The target is a winged helix-turn-helix domain-containing protein from Halobacteriales, and the binder is a nanobody. Residues are numbered sequentially along each chain.

Target sequence: MDRQSAHWMKREDERILEFLEEEGLSTASLISREVFESVSMGHVRERLHMLAGAELVGSLTTDRTHWELTQAGQRYLDGDLDAENQPRPRLGRVLRND

Starting nanobody: QVQLQESGGGLVQAGGSLRLSCAASGQIDSIYFMGWFRQAPGKEREFVALIIRSNGRLYYADSVQGRFTISRDNAETTVYLQMNSLKPEDTAVYYCAARLSKTVNLGGDDYYWGQGTQVTVSS

The predicted pose of the binder on its target:
Amino acid sequence: MDRQSAHWMKREDERILEFLEEEGLSTASLISREVFESVSMGHVRERLHMLAGAELVGSLTTDRTHWELTQAGQRYLDGDLDAENQPRPRLGRVLRND
Amino acid sequence: QVQLQESGGGLVQAGGSLRLSCAASGQIDSIYFMGWFRQAPGKEREFVALIIRSNGRLYYADSVQGRFTISRDNAETTVYLQMNSLKPEDTAVYYCAARLSKTVNLGGDDYYWGQGTQVTVSS
């Protein structure tokens, strides 16, 4: 079953979600090092916040440094959820429509 | 069902050390991680440290990195928190926690908690 991505998603987003599926819990630093050759920790953190806005990931900690996959994120990876139907990430949706 | 029992709290002067223990019983084979959270008076409960059961990977809050060490026994039923270089801001009730699920249900609480053990750091 093919995954149904949303218009605001970037290529890095699926790689992040796949890593969280395998690891279960992670940080932007670990994801940047293990998943990507040239994507910075800052960019990974931006994508994690976007994914959190769509409820595809959640933060274990109140300081938002430790991340995990939600059940919606798992369903997205399984092809069982259309990411366009998730809550729209605040920053990307608002800015892009302008 | 998982039961958690903490021990090792107490009163210590700043710069001192304490070691907390948490023993798990019940359906321990289904635990995804065990770890420690703490709650100071008037504050929300916050993450301190955890260990992933399957691979032993460790995670720490920034505020304790380099001062606290989480570890476990060979049977993987007891986790320890070695707390060094303690500061007054480390004063809190420390709770052992276990979670069974790799993924979270947003809005749900998937944790099992111990009763808590008081750590007080005097200046």
């Amino acid at each position: 079953m093919d995954r149904q991505s949303a218009h605001w998603m970037k290529r890095e987003d699926e790689r992040i979600l796949e890593f969280l599926e395998e690891e279960g819990l992670s940080t932007a630093s670990l994801i940047s090092r293990e998943v990507f050759e040239s994507v910075s920790m800052g960019h990974v953190r931006e994508r994690l916040h976007m994914l959190a806005g769509a409820e595809l990931v959640g933060s274990l900690t109140t300081d938002r440094t430790h991340w995990e996959l939600t059940q919606a994120g798992q369903r997205y990876l399984d092809g069982d959820l259309d990411a366009e139907n998730q809550p729209r990430p605040r920053l990307g949706r608002v800015l892009r429509n302008d | 069902q998982v039961q958690l029992q903490e021990s090792g709290g107490g009163l210590v002067q700043a710069g001192g050390s304490l070691r907390l223990s948490c023993a798990a019983s019940g359906q321990i084979d289904s635990i995804y991680f065990m770890g420690w959270f703490r709650q100071a008076p008037g504050k929300e409960r916050e993450f301190v440290a955890l260990i992933i059961r399957s691979n032993g990977r460790l995670y720490y809050a920034d505020s304790v990195q380099g001062r606290f060490t989480i570890s476990r026994d060979n049977a993987e039923t007891t986790v320890y928190l070695q707390m060094n270089s303690l500061k007054p801001e480390d004063t809190a009730v420390y709770y052992c926690a276990a979670r069974l699920s790799k993924t979270v249900n947003l809005g749900g609480d998937d944790y099992y908690w111990g009763q808590g053990t008081q750590v007080t750091v005097s200046s």

Every structure and every binding outcome below is a computer prediction; none has been measured in a laboratory.

### Mutant 1: tyrosine in place of Val104

Val104 sits in the middle of CDR3, the nanobody's longest binding loop. What happens when this compact, greasy side chain becomes a large aromatic one?

Result: The mutation is expected to reduce affinity, so the starting design remains the running best. There, Val104 packs against the target's Glu68 and Thr70, while its backbone hydrogen-bonds with the backbone of the target's Leu69 and Gln71. The tyrosine mutant is not placed with confidence, so its new contacts cannot be read. A likely reason is size: tyrosine needs far more room than valine.

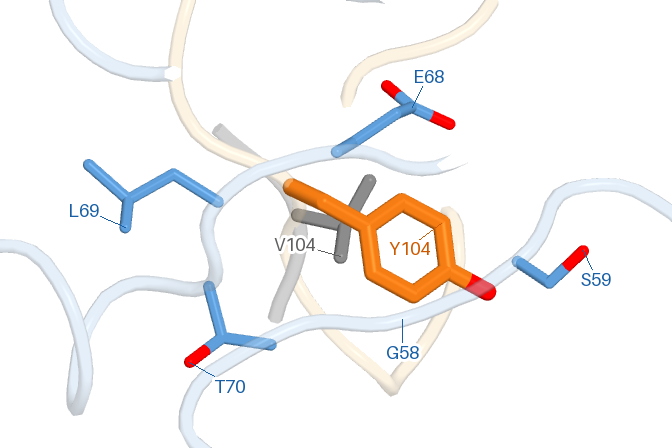
Tyrosine (orange) in place of the nanobody's Val104 (gray), with the target's Gly58, Ser59, Glu68, Leu69 and Thr70 in blue. Throughout, dashed lines are the polar contacts of just the one model drawn; only those that persist from model to model count as bonds in the text.

### Mutant 2: tyrosine in place of Asn105

One step along CDR3 is Asn105, a small polar residue. Does an aromatic ring serve better here?

Result: Predicted affinity is lower, and the running best stays as it was. Asn105 normally rests against the target's Gln71, a pairing of two polar side chains. With tyrosine, the model gives no dependable position for the loop, so the fate of that contact is unclear. Tyrosine's extra bulk may be the problem.

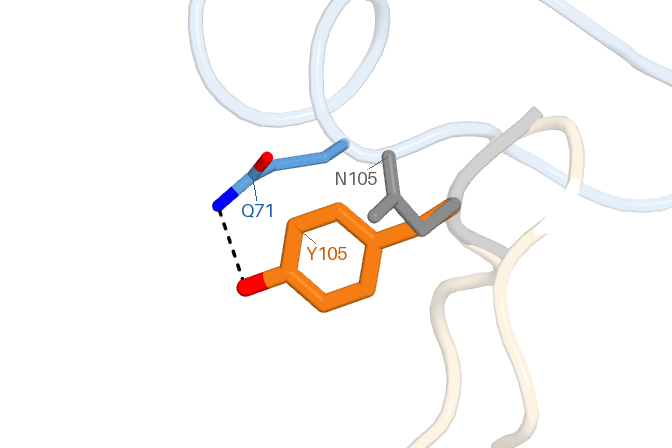
Tyrosine in place of the nanobody's Asn105, beside the target's Gln71.

### Mutant 3: isoleucine in place of Arg57

Arg57 lies in CDR2 and carries a positive charge. What does it cost to swap it for an uncharged, greasy isoleucine?

Result: Nothing measurable by the calculation: predicted affinity is about the same, and the running best is kept. Arg57 forms a salt bridge with the target's Glu23, and Ile57 makes no lasting contact with the target. The nanobody's Tyr32 also loses its hydrogen bond to the backbone of Glu23. These losses would suggest a weaker binder, so the contacts do not explain the tie. Perhaps a salt bridge at this spot contributes little overall.

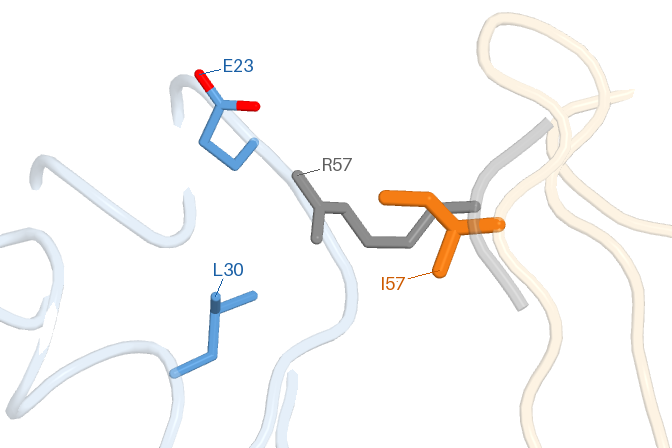
Isoleucine in place of the nanobody's Arg57, with the target's Glu23 and Leu30.

### Mutant 4: leucine in place of Tyr59

Tyr59, also in CDR2, is aromatic and has a hydroxyl group. Can a smaller, purely greasy leucine stand in for it?

Result: Predicted affinity hardly changes, and the running best is retained. Tyr59 hydrogen-bonds to the backbone of the target's Leu25 and packs against Leu25, Ser26 and His66. Leu59 only grazes Leu25 and His66. Elsewhere, the nanobody's Tyr32 loses its hydrogen bond to the backbone of Glu23 and its packing on Gly24. In exchange, the nanobody's Arg57 hydrogen-bonds to the backbone of Glu23 and Leu25, and its Glu44 packs against the target's Thr62. These new contacts may offset what is lost.

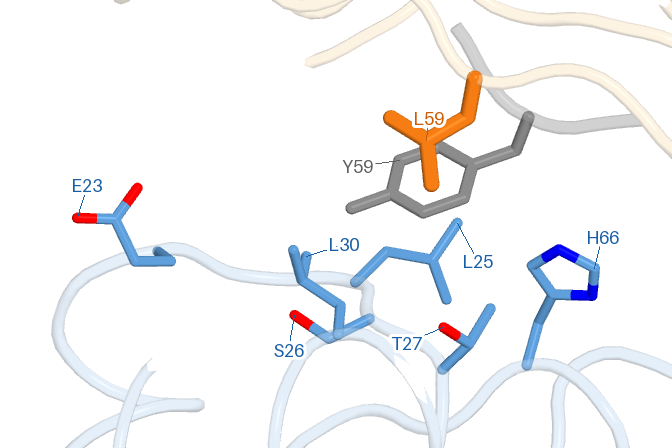
Leucine in place of the nanobody's Tyr59, with the target's Glu23, Leu25, Ser26, Thr27, Leu30 and His66.

### Mutant 5: proline in place of Thr103

Back in CDR3, Thr103 comes just before Val104. How does the loop take to proline, the most rigid of the amino acids?

Result: The mutation is disfavored by the calculation and is not carried forward. Thr103 packs along the target's Leu69, Thr70 and Gln71. The proline mutant has no trustworthy predicted placement, so its own contacts remain unknown. Proline restricts the backbone, which may keep the loop from the shape it needs.

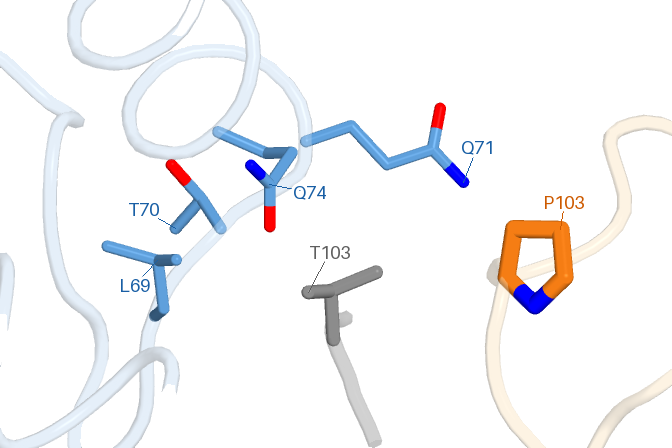
Proline in place of the nanobody's Thr103, laid onto the earlier design's pose, with the target's Leu69, Thr70, Gln71 and Gln74.

### Mutant 6: tyrosine in place of Lys102

Lys102 sits near the start of CDR3 and is long, flexible and positively charged. Would an aromatic side chain do its job?

Result: A predicted loss, leaving the running best unchanged. Lys102 hydrogen-bonds to the backbone of the target's Glu21 and Glu22 and packs on Gly24. The model cannot settle on a position for the tyrosine mutant. One plausible reason is charge: this part of the target holds three glutamates in a row, and tyrosine gives up lysine's positive charge.

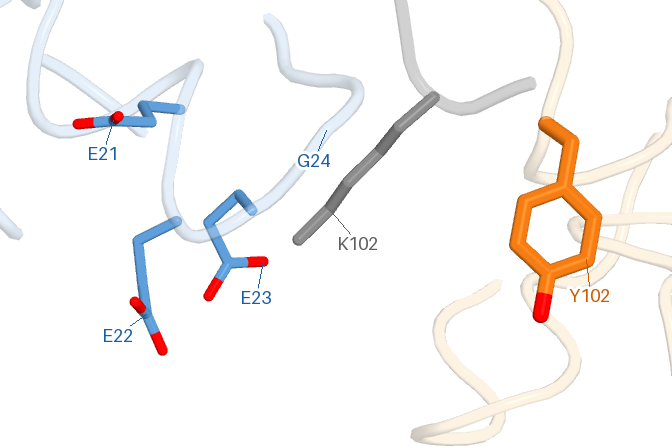
Tyrosine in place of the nanobody's Lys102, laid onto the earlier design's pose, with the target's Glu21, Glu22, Glu23 and Gly24.

### Mutant 7: valine in place of Thr103

This is the CDR3 position of mutant 5 again. Valine is close to threonine in size but has no hydroxyl group. Does that small difference matter?

Result: The mutation is expected to enhance affinity, and the Val103 design becomes the running best. Val103 packs against the same three target residues as Thr103 did: Leu69, Thr70 and Gln71. Some contacts elsewhere disappear, namely Tyr32's with Glu23 and Gly24 and the salt bridge between the nanobody's Arg57 and Glu23. The gain may come from valine being greasier, and so less costly to bury.

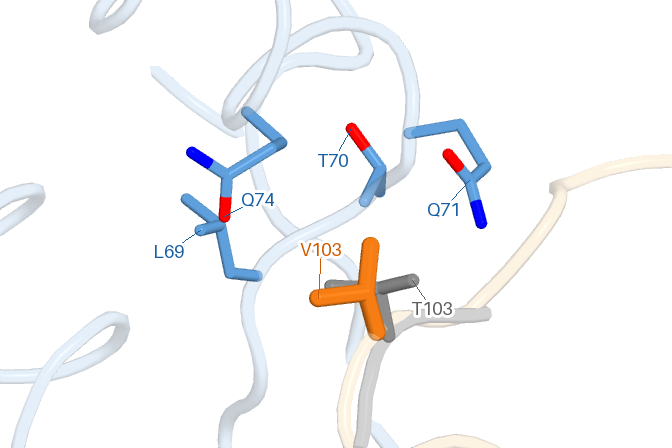
Valine in place of the nanobody's Thr103, with the target's Leu69, Thr70, Gln71 and Gln74.

### Mutant 8: serine in place of Arg57

In the Val103 design, is the CDR2 residue Arg57 replaceable by small, polar serine?

Result: Predicted affinity is lower, so Arg57 stays. In this running best, Arg57 makes only a light touch on the target's Leu30, and Ser57 makes no lasting contact at all. So small a change in contacts does not really account for the drop. Losing a positive charge near an acidic surface may contribute, but isoleucine lost the same charge without penalty in the starting design, so the reason remains open.

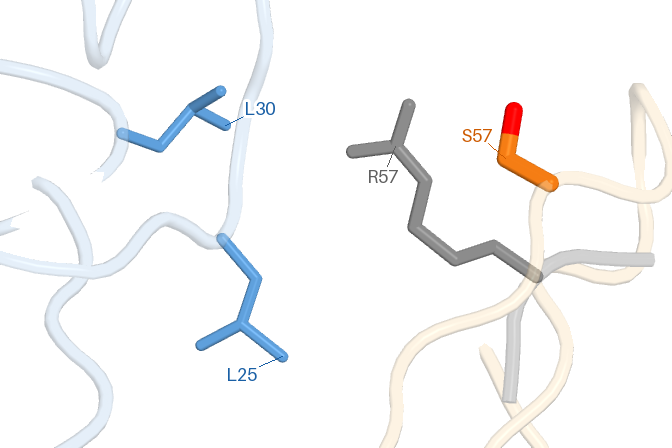
Serine in place of the nanobody's Arg57, with the target's Leu25 and Leu30.

### Mutant 9: tyrosine in place of Gly107

Gly107 is in the later part of CDR3 and has no side chain to offer. What does a tyrosine add?

Result: A predicted gain, and the design with Val103 and Tyr107 is the new running best. Gly107 has no lasting contact with the target, whereas Tyr107 both hydrogen-bonds to and packs against the target's Glu55. Tyrosine probably helps by supplying an aromatic surface and a polar hydroxyl where there was neither.

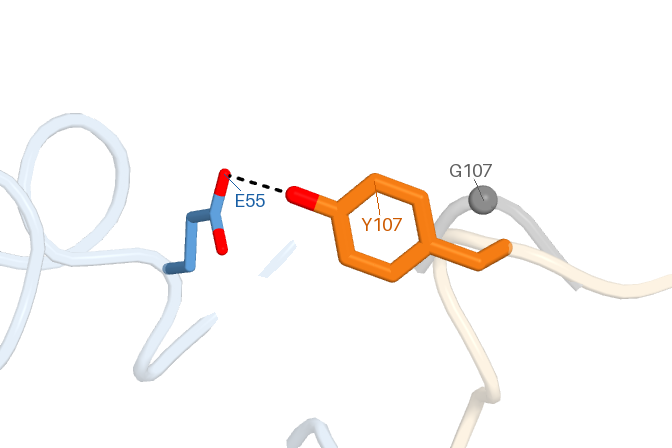
Tyrosine in place of the nanobody's Gly107, beside the target's Glu55.

### Mutant 10: serine in place of Val103

How does position 103 respond to serine, which is smaller than valine and polar?

Result: Predicted affinity is much lower, and Val103 is kept. Yet Ser103 still packs against the target's Leu69, Thr70 and Gln71, just as Val103 does. Elsewhere, the nanobody's Tyr32 trades its hydrogen bond to the backbone of Leu25 for packing on Gly24. The same neighbors are touched, but probably less productively, since serine has less greasy surface to bury.

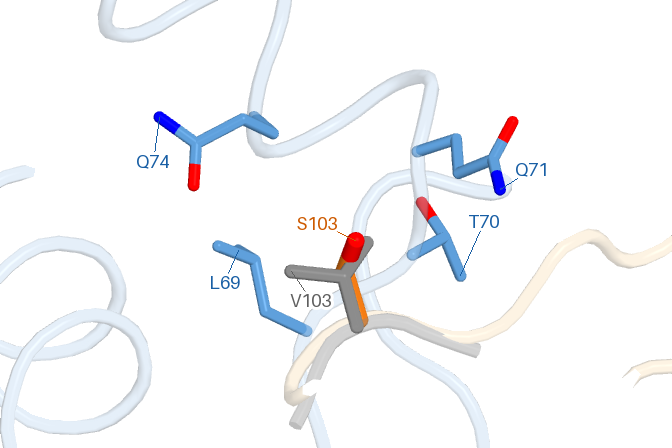
Serine in place of the nanobody's Val103, with the target's Leu69, Thr70, Gln71 and Gln74.

### Mutant 11: tyrosine in place of Leu106

Leu106 is the CDR3 neighbor of Tyr107. Is a second tyrosine welcome beside the first?

Result: It is strongly disfavored by the calculation, and the running best stands. Leu106 packs against the target's Glu55 and Thr70. Once tyrosine replaces it, the predicted placement is too uncertain to interpret. Tyrosine is bulkier than leucine and may simply not fit.

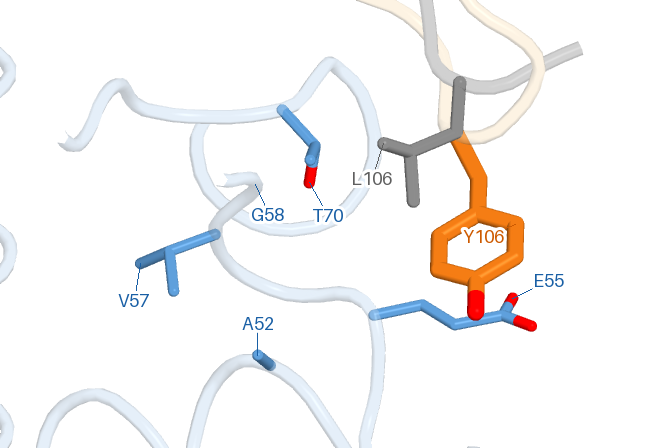
Tyrosine in place of the nanobody's Leu106, with the target's Ala52, Glu55, Val57, Gly58 and Thr70.

### Mutant 12: phenylalanine in place of Tyr32

Tyr32 belongs to CDR1. Phenylalanine keeps its ring and removes only the hydroxyl. Is the ring enough?

Result: The mutation is expected to reduce affinity, so Tyr32 remains. In the running best, Tyr32 hydrogen-bonds to the backbone of the target's Leu25. Phe32 cannot form that bond and packs on Gly24 instead. The missing hydroxyl is the natural suspect, with the new packing apparently too little to compensate.

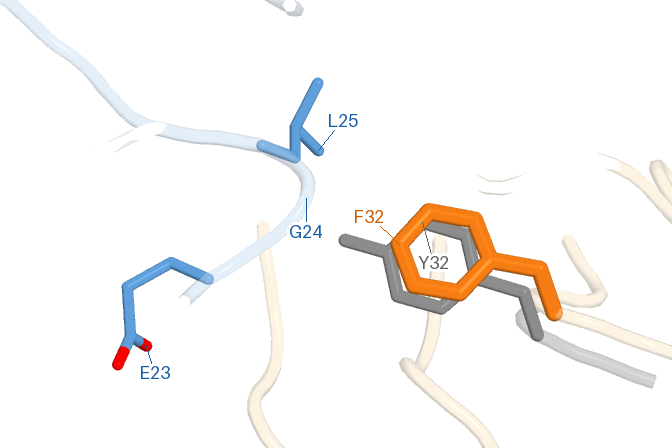
Phenylalanine in place of the nanobody's Tyr32, with the target's Glu23, Gly24 and Leu25.

### Mutant 13: asparagine in place of Asp110

Asp110 sits toward the end of CDR3. Asparagine has nearly the same shape but no negative charge. Does the charge matter?

Result: The mutation is favored by the calculation, and the design with Val103, Tyr107 and Asn110 becomes the running best. Neither Asp110 nor Asn110 has a lasting contact with the target, so contacts do not explain the gain. One possibility is that removing a negative charge suits a binding site rich in glutamates.

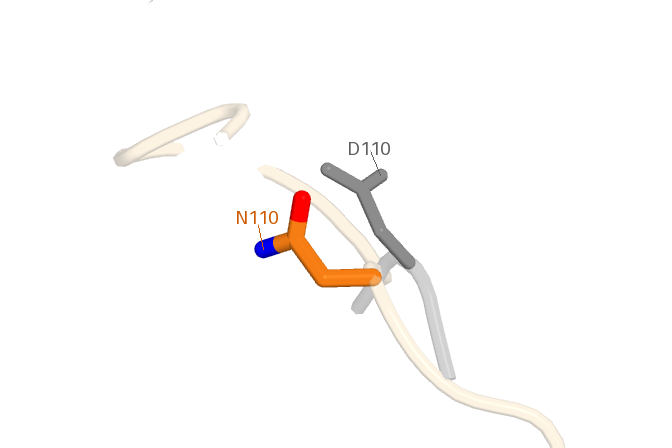
Asparagine in place of the nanobody's Asp110, with no target residue close enough to be drawn.

### Mutant 14: leucine in place of Asn105

Tyrosine has already been tried at Asn105. Does leucine, greasy but closer to asparagine in size, behave differently?

Result: A large predicted loss, and Asn105 is kept. Both residues pack on the target's Gln71, so the list of contacts looks unchanged. The difference may lie in polarity: asparagine is a more natural partner for glutamine than leucine is.

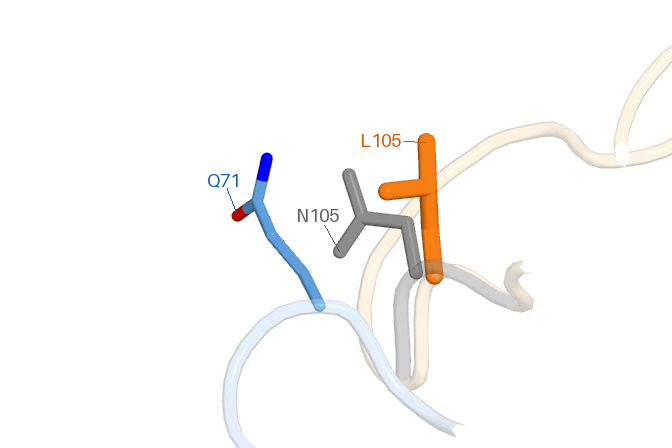
Leucine in place of the nanobody's Asn105, beside the target's Gln71.

### Mutant 15: valine in place of Ile28

Ile28 is in CDR1. Valine is the same kind of side chain, slightly shorter. Is the trim noticed?

Result: Predicted affinity stays level, and the running best is unchanged. Neither Ile28 nor Val28 has a lasting contact with the target. A small change between two similar greasy residues, away from the interface, would be expected to matter little.

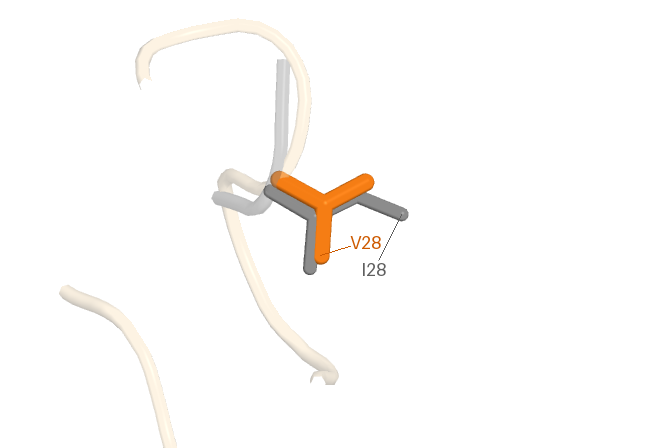
Valine in place of the nanobody's Ile28, with no target residue close enough to be drawn.

### Mutant 16: valine in place of Tyr111

Tyr111 lies near the end of CDR3, right after Asn110. Can a much smaller valine replace this aromatic residue?

Result: Predicted affinity is far lower, and Tyr111 stays. Tyr111 itself only brushes the target's Leu60, and Val111 makes no steady contact. The larger change is elsewhere: the nanobody's Tyr107 loses both its hydrogen bond to and its packing on Glu55. Tyr32 gains a hydrogen bond to the backbone of Glu23 and packing on Gly24. Perhaps the bulky ring of Tyr111 helps support the loop that presents Tyr107.

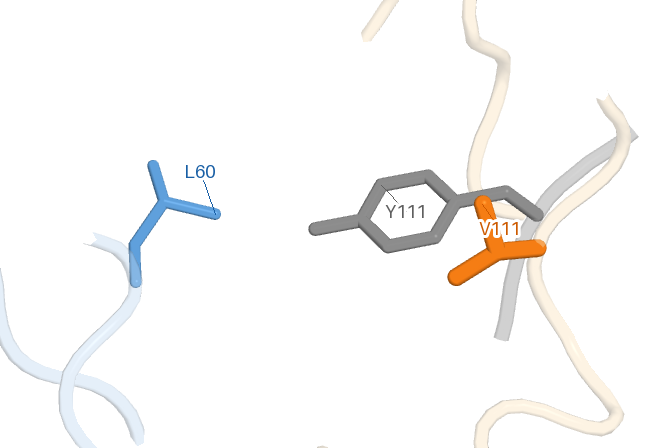
Valine in place of the nanobody's Tyr111, beside the target's Leu60.

### Mutant 17: tyrosine in place of Val104

The first mutation returns, now in a design that carries Val103, Tyr107 and Asn110. Does the improved loop accept it?

Result: It is expected to reduce affinity sharply, and Val104 remains. This time the mutant's contacts can be read. Tyr104 still packs on the target's Glu68 and keeps the backbone hydrogen bond with Leu69, but loses the packing on Thr70 and the backbone bond with Gln71. Nearby, Val103 no longer packs on Leu69, nor Asn105 on Gln71. Tyr32 gains packing on Gly24, and the nanobody's Asp62 is no longer close to the like-charged Asp63 of the target. Tyrosine's size again seems the likeliest cause, disturbing its neighbors too.

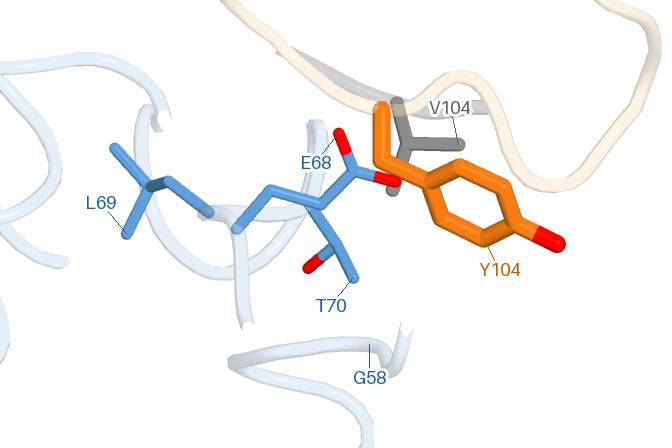
Tyrosine in place of the nanobody's Val104 in the later design, with the target's Gly58, Glu68, Leu69 and Thr70.

### Mutant 18: threonine in place of Val103

This mutation restores the original residue at position 103 while Tyr107 and Asn110 stay. Is valine still the better choice?

Result: Predicted affinity is lower with threonine, so Val103 is kept. Both side chains pack against the target's Leu69, Thr70 and Gln71. As before, the likely difference is threonine's hydroxyl, which makes it less suited to a greasy contact.

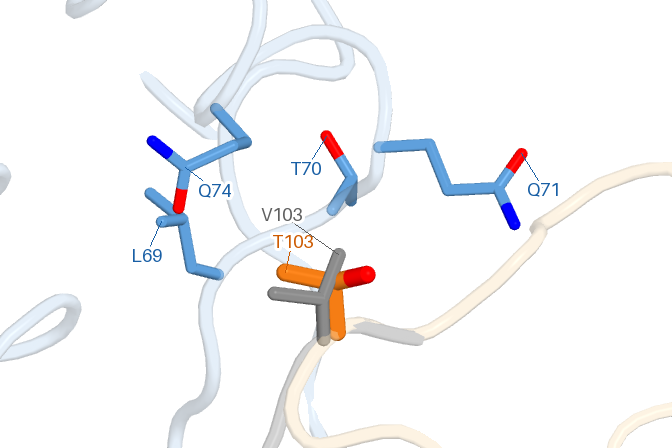
Threonine in place of the nanobody's Val103, with the target's Leu69, Thr70, Gln71 and Gln74.

### Mutant 19: leucine in place of Tyr107

Is bulk alone enough at position 107, or does the tyrosine itself matter?

Result: The calculation disfavors leucine, and the running best holds. Tyr107's hydrogen bond to and packing on the target's Glu55 both vanish, and Leu107 finds no lasting contact. Tyr59 gains packing on the target's Ser26, which does not make up the difference. Leucine has no polar group to offer a glutamate, a probable reason for the loss.

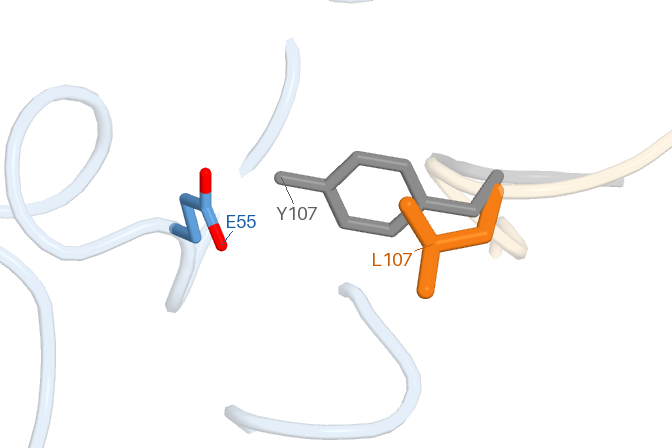
Leucine in place of the nanobody's Tyr107, beside the target's Glu55.

### The final design

The overall best carries three mutations: valine in place of Thr103, tyrosine in place of Gly107 and asparagine in place of Asp110. Its predicted affinity is far higher than the starting design's, and its interface is modelled with confidence. The salt bridge between the nanobody's Arg57 and the target's Glu23 is present in it.

Final nanobody: QVQLQESGGGLVQAGGSLRLSCAASGQIDSIYFMGWFRQAPGKEREFVALIIRSNGRLYYADSVQGRFTISRDNAETTVYLQMNSLKPEDTAVYYCAARLSKVVNLYGDNYYWGQGTQVTVSS

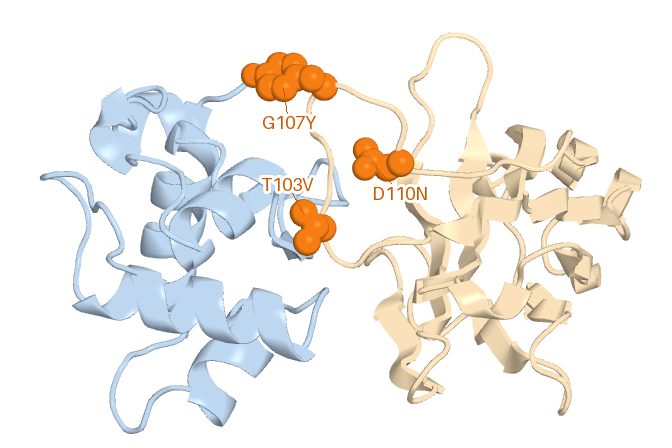
The whole final complex, with the target in pale blue, the nanobody in pale orange and the side chains that differ from the start as orange spheres.

### What this target wants from a binder

The predictions favor a CDR3 in which each position has its own character. Position 103, against the target's Leu69, Thr70 and Gln71, favors valine: threonine is worse, serine much worse, and proline also loses. Position 104 favors compact valine, and tyrosine fails there in two different designs. Position 105, facing Gln71, favors asparagine over both tyrosine and leucine, which suggests a side chain that is modest in size and polar. Position 106 favors leucine over tyrosine.

Aromatic residues are not unwelcome everywhere. Tyrosine at 107 beats both glycine and leucine, with Glu55 as its partner, and tyrosine at 111 is strongly preferred to valine despite barely touching the target. In CDR1, Tyr32 appears to need its hydroxyl as well as its ring.

Charge deserves attention, because the site is rich in acidic residues. Lys102 is favored over tyrosine, and asparagine over aspartate at 110, though no contact explains the latter. Arg57 is less clear: isoleucine is neutral in the starting design, while serine is worse in a later one. Arg99, which forms a salt bridge with Glu68, is untested, as are Phe37, Phe47 and Leu50, which pack on the target's leucines.

Positions 28 and 59 tolerate the single change tried at each. What the predictions advise against is extra bulk at 104 to 106, polar or rigid replacements at 103, and loss of the tyrosines at 32, 107 and 111. A final lesson is that an unchanged list of contacts does not guarantee unchanged predicted affinity: the kind of side chain making the contact matters too.